# Mutating a nanobody against a Marinococcus DUF2513 protein

The site on this DUF2513 domain-containing protein from Marinococcus poses a mixed chemical problem. Its helices present acidic and basic side chains beside nonpolar ones, and a short strand offers backbone hydrogen bonds. A binder must cover the nonpolar surface while providing partners for the charged groups it shields from water.

Target sequence: MVMERDMESIRKLLIDLKEQKPGFSLTSKNEETDYYMYLLTDGGLIEATRHKTLSKQVTSYHNIKITFAGHDFIDVAEDDNIWNKTQEKAMEKGWSMSNIPLTVLTDLLKTTLYQHLSND

Starting nanobody (VHH) sequence: QVQLQESGGGLEQPGGSLRLSCATSGVTSAIRVIGWYRQAPGKQRELVATFISGGLIYYADFVEGRFTISRDNAKNTVYLQMNGLRPEDTAVYYCHAKTYPPGSVKRSHYWGQGTQVTVSS

Co-folded model of the target and the binder:
């Protein structure tokens, strides 16, 4: 089974993680959630130490921290208007939200914000 | 809208056990975060245990492995199994839920009425 990225889930997961105390730990029994945690870590938006049980049914994440880049992402992605406009622009350029790299999405969010602020 | 109703509190001896239940109703598909807070007299409400994003589980440090959060999606109910109770666990326990509308991160918070847990020596 091929898991597809859902950028709304990534957006909301990162916000939910930000609302926890820095350095907190979590456990997971869900492969889809583990995939999103991997995407956030691989994309440099969070840091965490990951451990799996021998059965691979439980994953623990320790010392979870939102990186500087993660906070920058959240600061732009928390604006629903900018987020929705960014999705529209991405689709116009031929990207789907399931295949857009996080770095490209972040840059597009920033560009959309700058255009919004310059429209006065 | 989401409604939360706690039950299962009561009086216990140190070392005893209680199981708290939080029945959820309303637009329960919008719930993304759900769990338990507690508030002792004269203290601020503090997080005990919660489900985050459907599959992640948080426990506060003071739980020390004594409590287990679980849920039964068919019954729309979240549980807190409390073992090894201590007098310090005496508090009102609240169910809490956070929801997001589709396509938005404007979150809403919902609280139950609370259920009293008293641990006396």
């Amino acid at each position: 089974m091929v898991m597809e990225r859902d950028m709304e889930s990534i957006r909301k997961l990162l916000i939910d993680l930000k609302e926890q105390k820095p350095g907190f730990s979590l456990t997971s029994k869900n492969e889809e959630t583990d995939y999103y945690m991997y995407l956030l870590t691989d994309g440099g938006l969070i840091e965490a130490t990951r451990h799996k049980t021998l059965s691979k049914q439980v994953t623990s994440y320790h010392n979870i921290k939102i990186t500087f880049a993660g906070h920058d992402f959240i600061d732009v992605a928390e604006d629903d208007n900018i987020w929705n406009k960014t999705q529209e622009k991405a689709m116009e350029k031929g990207w789907s939200m399931s295949n857009i790299p996080l770095t490209v999405l972040t840059d597009l969010l920033k560009t959309t914000l700058y255009q919004h602020l310059s429209n006065d | 809208q989401v409604q939360l109703q706690e039950s299962g509190g009561g009086l216990e001896q140190p070392g005893g056990s209680l199981r708290l239940s939080c029945a959820t109703s309303g637009v329960t598909s919008a719930i993304r975060v759900i769990g338990w807070y507690r508030q002792a007299p004269g203290k601020q409400r503090e997080l005990v245990a919660t489900f985050i994003s459907g599959g992640l589980i948080y426990y506060a440090d003071f739980v020390e492995g004594r409590f287990t959060i679980s849920r039964d999606n068919a019954k729309n109910t979240v549980y807190l199994q409390m073992n090894g109770l201590r007098p310090e666990d005496t508090a009102v326990y609240y169910c809490h839920a956070k929801t997001y509308p589709p396509g938005s991160v404007k979150r809403s918070h919902y609280w139950g009425q609370g259920t009293q847990v008293t641990v006396s020596s």

All structures are computed models, and every binding outcome is a prediction drawn from them, not a measurement. Residues are numbered sequentially along each chain, without an antibody scheme. The starting nanobody, which contacts the target through all three of its binding loops (CDR1 to CDR3), serves as the first lead.

## I to N at position 57

The first candidate replaces I57 in the binder's CDR2, whose backbone hydrogen-bonds to the backbone of target T27. Predicted binding is greatly reduced, and no reliable bound arrangement emerges. Asparagine could in principle make the same bond, so this contact does not explain the result. The branched isoleucine may help keep the backbone extended.

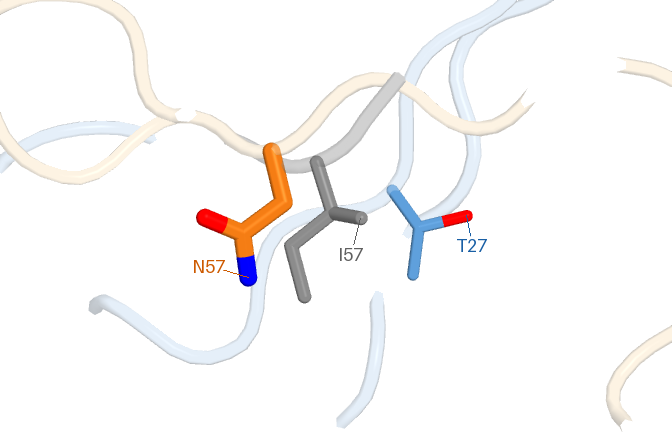
I to N at position 57 beside target T27, with the old side chain gray, the new one orange and the target blue. In every panel, a dashed line is a polar contact in that particular model; only those that persist from model to model count as bonds in the text.

## G to A at position 103

G103 in the binder's CDR3 only grazes target E8, R11, K12 and D80. With alanine here, the modelled interface deteriorates sharply. The nanobody cannot be placed with confidence, leaving it unclear why one methyl group costs so much.

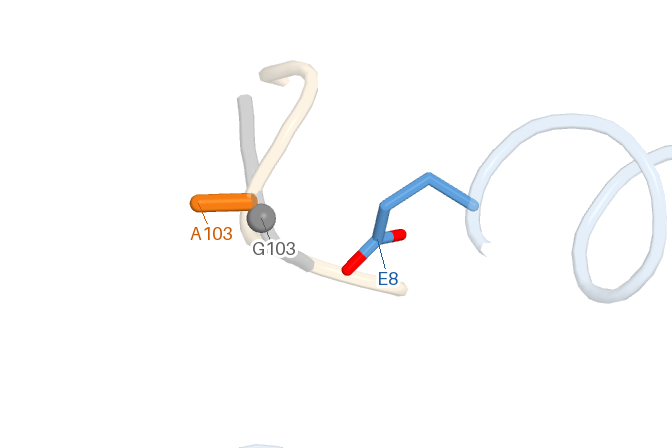
G to A at position 103, overlaid on the earlier design's pose near target E8.

## V to W at position 105

Binder V105 rests against target R11, K12, I15 and E78, and its backbone hydrogen-bonds to target D80. Tryptophan is predicted to diminish binding severely. No dependable complex results, plausibly because the large indole cannot fit where the compact valine sits.

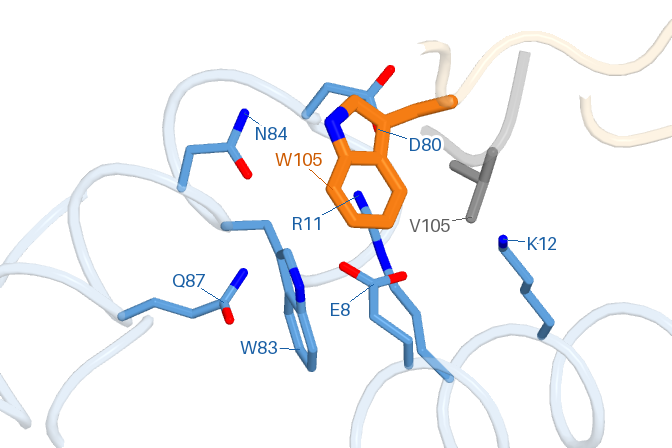
V to W at position 105, overlaid on the earlier pose among target residues including R11, K12, D80 and W83.

## Y to R at position 58

In the binder's CDR2, Y58 lies against target F24 and L26. Predicted binding is improved by arginine, and this candidate becomes the current lead. R58 retains contact with L26 and both touches and hydrogen-bonds to target Q20. Arginine probably suits this border because its hydrocarbon stem covers nonpolar surface while its tip reaches a polar partner.

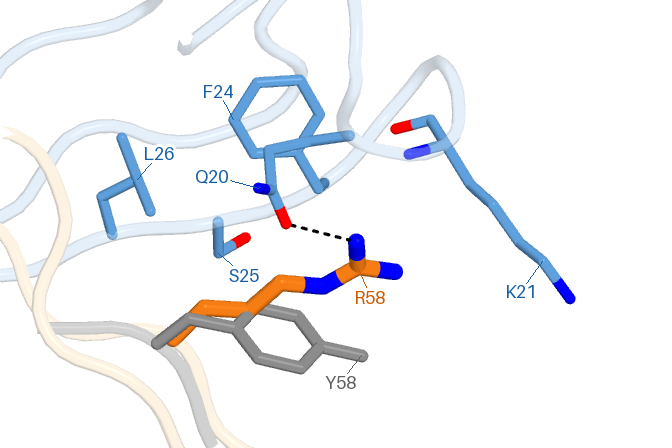
Y to R at position 58, with target Q20, F24 and L26 among the residues drawn.

## Y to N at position 100

Binder Y100, in CDR3, sits against target K12 and D16 and hydrogen-bonds to the latter. The modelled interface deteriorates greatly with asparagine, and no trustworthy pose is found. Although asparagine can form hydrogen bonds, it is probably too small to replace the ring's packing.

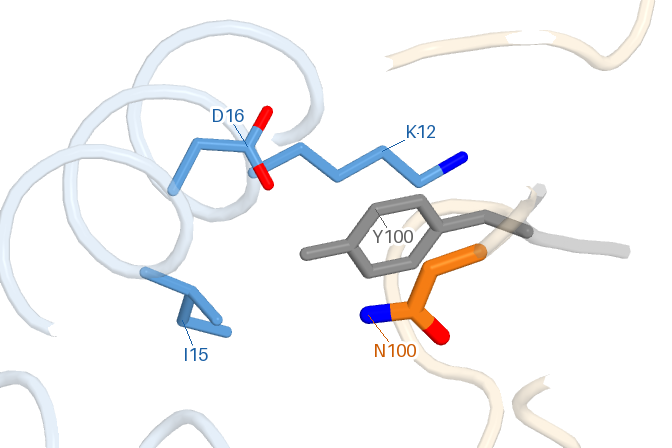
Y to N at position 100, overlaid on the earlier pose beside target K12, I15 and D16.

## V to P at position 33

V33 in the binder's CDR1 makes only glancing contact with target D16. Proline leaves predicted binding much reduced. P33 itself packs against D16, but binder R32 and V105 lose their packing with target K12, and binder Y100 loses its packing with D16. Proline's constrained backbone may displace the surrounding loops.

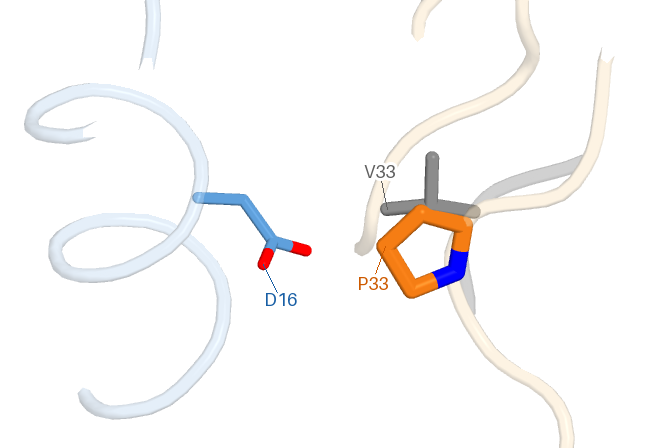
V to P at position 33 next to target D16.

## S to M at position 53

Binder S53, in CDR2, hydrogen-bonds to target D16. Methionine is predicted to boost binding and joins R58 in the current lead.

M53 gives up the hydrogen bond and reaches target L13 and Y36. Nearby, binder G55 gains a backbone-to-backbone bond with target K29, and binder L56 and I57 settle against target S28 and K29, respectively, although R58 loses its packing with target Q20. Covering nonpolar surface, together with a closer fit along the strand, likely outweighs these losses.

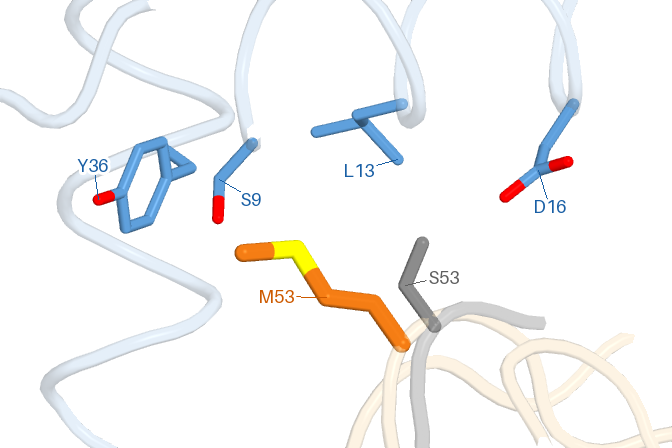
S to M at position 53 with target S9, L13, D16 and Y36.

## Y to H at position 100

Histidine replaces binder Y100, which contacts target K12 and hydrogen-bonds to and packs against target D16. Predicted binding is sharply reduced.

H100 keeps the K12 contact and the hydrogen bond but no longer packs against D16. Binder I52 also loses its D16 contact, and binder R107 loses a salt bridge to target E78. New backbone bonds from binder P101 and S104 to K12 do not compensate, suggesting that the smaller, more polar ring fills this space poorly.

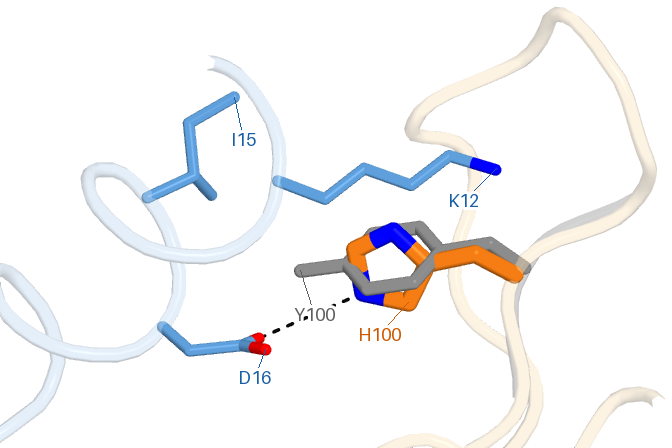
Y to H at position 100 beside target K12, I15 and D16.

## Y to E at position 100

This candidate puts glutamate where binder Y100 meets target K12 and D16. The modelled interface deteriorates markedly. E100 forms a salt bridge with K12, and binder R107 gains one with D16, but binder R32 now lies close to the like-charged K12, and the CDR2 contacts gained with target S28 and K29 disappear. Losing the ring and adding an acid near D16 probably cost more than the new ion pairs return.

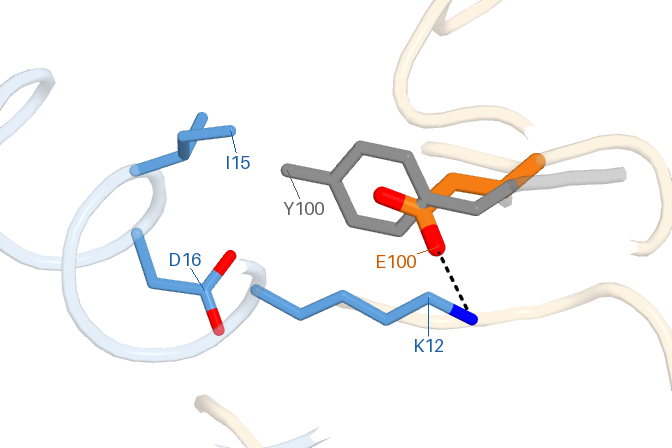
Y to E at position 100 with target K12, I15 and D16.

## L to T at position 56, K to H at position 98 and S to R at position 104

Three binder residues change together. L56 lies against target L26, S28, T33 and M37, K98 forms salt bridges with target D16 and E19, and S104 hydrogen-bonds to target D80. The combination is predicted to diminish binding greatly and yields no reliable complex. Lost nonpolar packing, lost charge pairing or crowding could each contribute, but their effects cannot be separated.

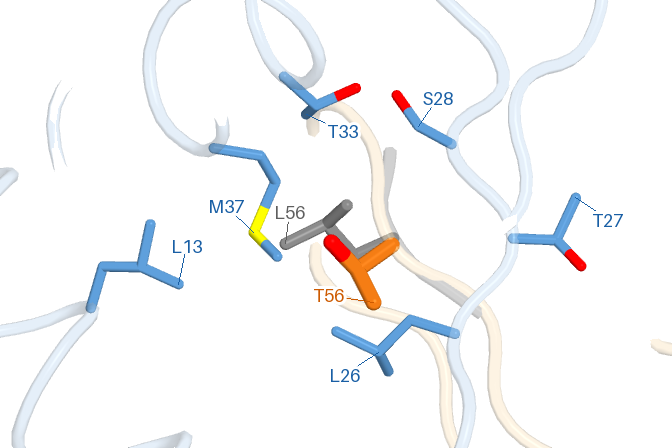
L to T at position 56, overlaid on the earlier pose near target residues including L26, S28, T33 and M37.

## R to N at position 32, V to Q at position 33 and R to E at position 107

In the current lead, R32 touches target K12 and forms a salt bridge with target D16, against which V33 also rests. Binder R107 contacts target I15 and pairs with target E19 and E78. With all three mutations the modelled interface improves, and they are carried forward.

N32 hydrogen-bonds to D16, while Q33 packs against D16 and hydrogen-bonds to both D16 and E19. E107 loses the salt bridges and places a negative charge near E19. The CDR1 hydrogen bonds may outweigh that apparent penalty, but no single mutation can be credited.

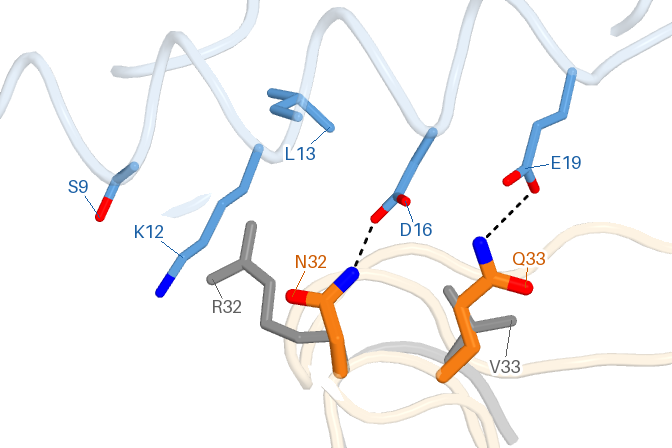
R to N at position 32 and V to Q at position 33, with target residues including K12, D16 and E19.

## I to G at position 52, S to Q at position 104 and E to H at position 107

Binder I52 rests on target D16, binder S104 hydrogen-bonds to target D80, and binder E107 sits near target E19. When all three change, predicted binding is severely reduced, with no convincing placement of the nanobody. Any relief of charge repulsion may be overwhelmed by lost isoleucine packing or a disturbed D80 bond, although the cause remains unresolved.

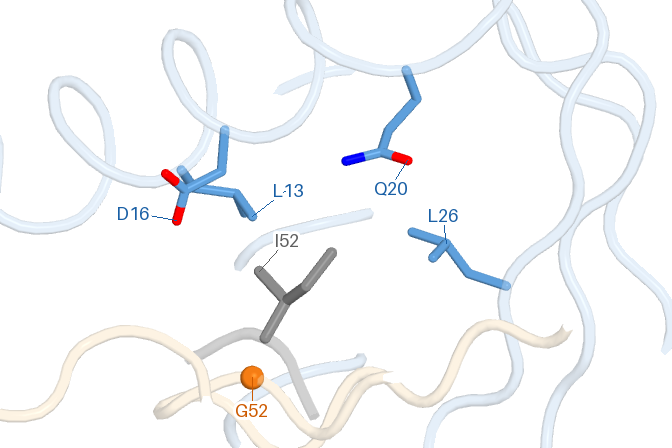
I to G at position 52, overlaid on the earlier pose with target L13, D16, Q20 and L26.

## G to Y at position 103

Binder G103 now lightly brushes target E8, R11, D80 and N84. Predicted binding is essentially unchanged by tyrosine, so the current lead keeps glycine.

Backbone hydrogen bonds appear from binder Y103, P101 and S104 to target R11, K12 and E8, respectively. Binder V105 gains packing with K12, while binder Q33 loses packing with target D16. Tolerance of so large a residue argues against simple crowding as the explanation for alanine, though that mutation was made in an earlier lead.

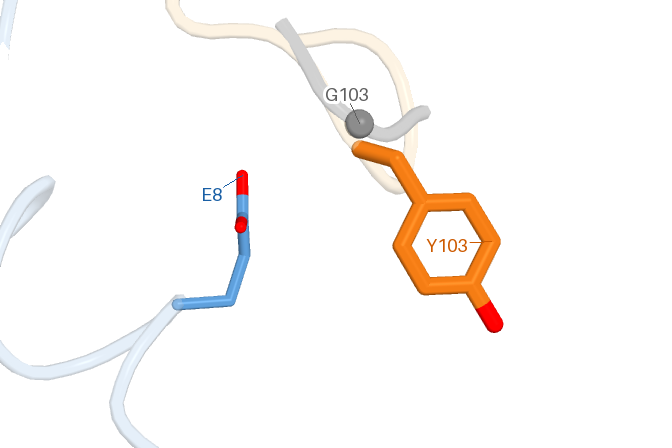
G to Y at position 103 near target E8.

## V to E at position 105

Binder V105 nestles against target R11, I15 and E78, with its backbone bonded to target D80. Glutamate causes the modelled interface to deteriorate greatly. E105 keeps the backbone bond but packs against D80 instead, close to the like-charged target D79. Binder Y100 and S104 lose their hydrogen bonds to target D16 and D80. Repulsion from this acidic stretch likely shifts CDR3.

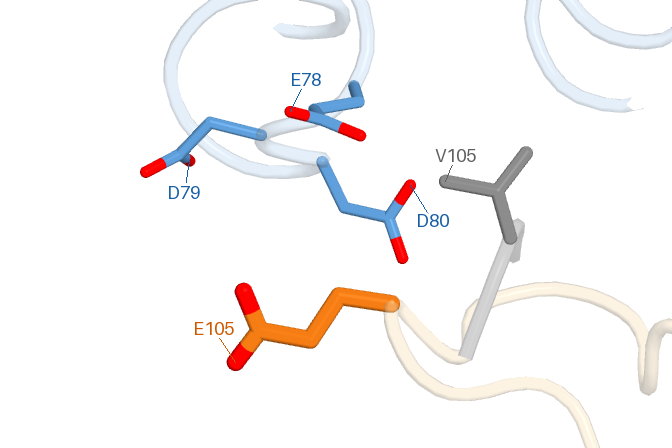
V to E at position 105 near target E78, D79 and D80, with the old binder overlaid on the new pose.

## G to A at position 55

G55 in the binder's CDR2 skims target T27 through N30, as well as T33. Alanine leaves predicted binding about the same and is not retained. Its methyl group touches target N30, a contact apparently too minor to matter.

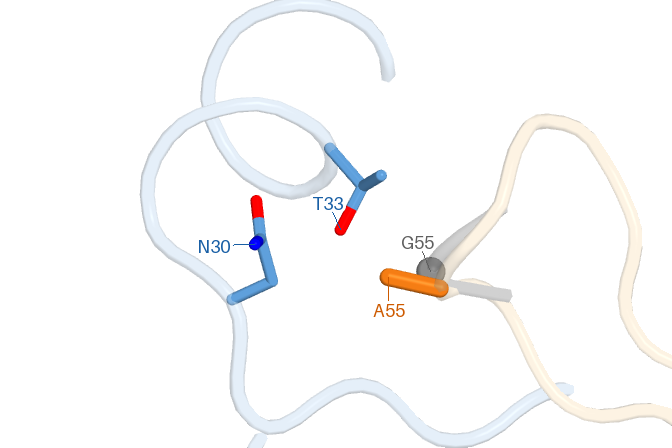
G to A at position 55 beside target N30 and T33.

## Y to F at position 100

Phenylalanine removes the hydroxyl from binder Y100, which lies against target K12 and hydrogen-bonds to target D16. Predicted binding is effectively unchanged, and tyrosine stays. F100 keeps the K12 contact without the hydrogen bond. Alongside the asparagine, histidine and glutamate candidates, this suggests that the largely nonpolar six-membered ring matters more than its hydroxyl.

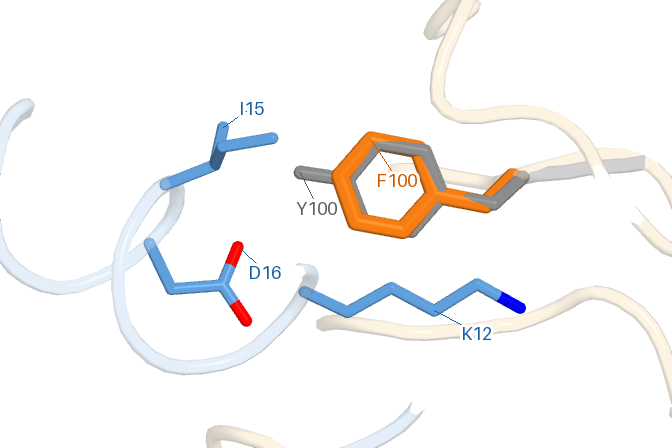
Y to F at position 100 with target K12, I15 and D16.

## Q to W at position 33

Binder Q33 packs against target D16 and hydrogen-bonds to both it and target E19. Tryptophan is predicted to diminish binding, and the current lead stands. W33 preserves both D16 interactions and touches target Q20, but the E19 bond is gone. The extra bulk seems a poor exchange for an amide that engages both acids.

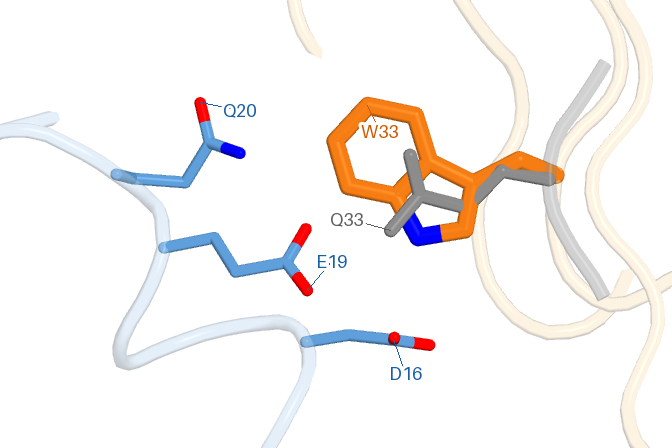
Q to W at position 33 beside target D16, E19 and Q20.

## The resulting design and what the predictions favor

The best design carries R to N at position 32, V to Q at position 33, S to M at position 53, Y to R at position 58 and R to E at position 107. Its predicted binding is greatly improved over the starting nanobody, and its interface is modelled with confidence.

Final sequence: QVQLQESGGGLEQPGGSLRLSCATSGVTSAINQIGWYRQAPGKQRELVATFIMGGLIRYADFVEGRFTISRDNAKNTVYLQMNGLRPEDTAVYYCHAKTYPPGSVKESHYWGQGTQVTVSS

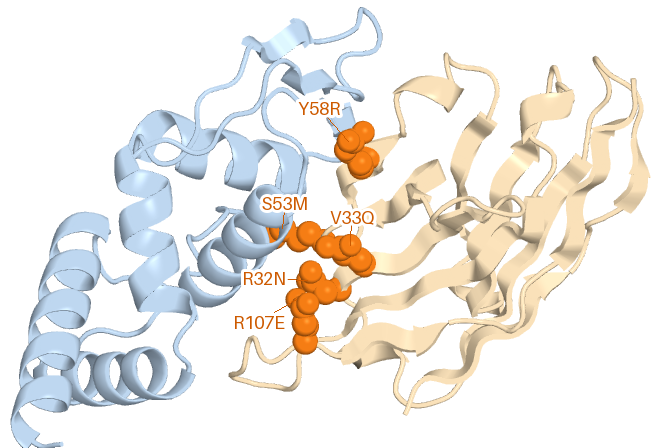
The whole final complex, with the target pale blue, the binder pale orange and side chains that differ from the start as orange spheres.

The predictions favor a binder that surrounds target D16 and E19 with hydrogen-bond donors and a positive charge, supplied here by N32, Q33 and K98, with I52 packed alongside. Support for these residues comes mostly from combined mutations, and binder E107 is not shown to help by itself.

In CDR2, the models favor a long nonpolar side chain at position 53 against target L13 and Y36, and arginine at 58 spanning target L26 and Q20. The best design also keeps L56 on the nonpolar patch and I57 paired with the target strand. In CDR3, they favor tyrosine or phenylalanine at 100 against target K12 and compact, nonpolar valine at 105, with S104 retained as a partner for target D80.

The predictions argue against proline or tryptophan at binder position 33, asparagine at 57, smaller polar or acidic residues at 100, and bulk or negative charge at 105. Alanine at 55 and tyrosine at 103 offer no predicted gain, and alanine at 103 is strongly disfavored in the starting design.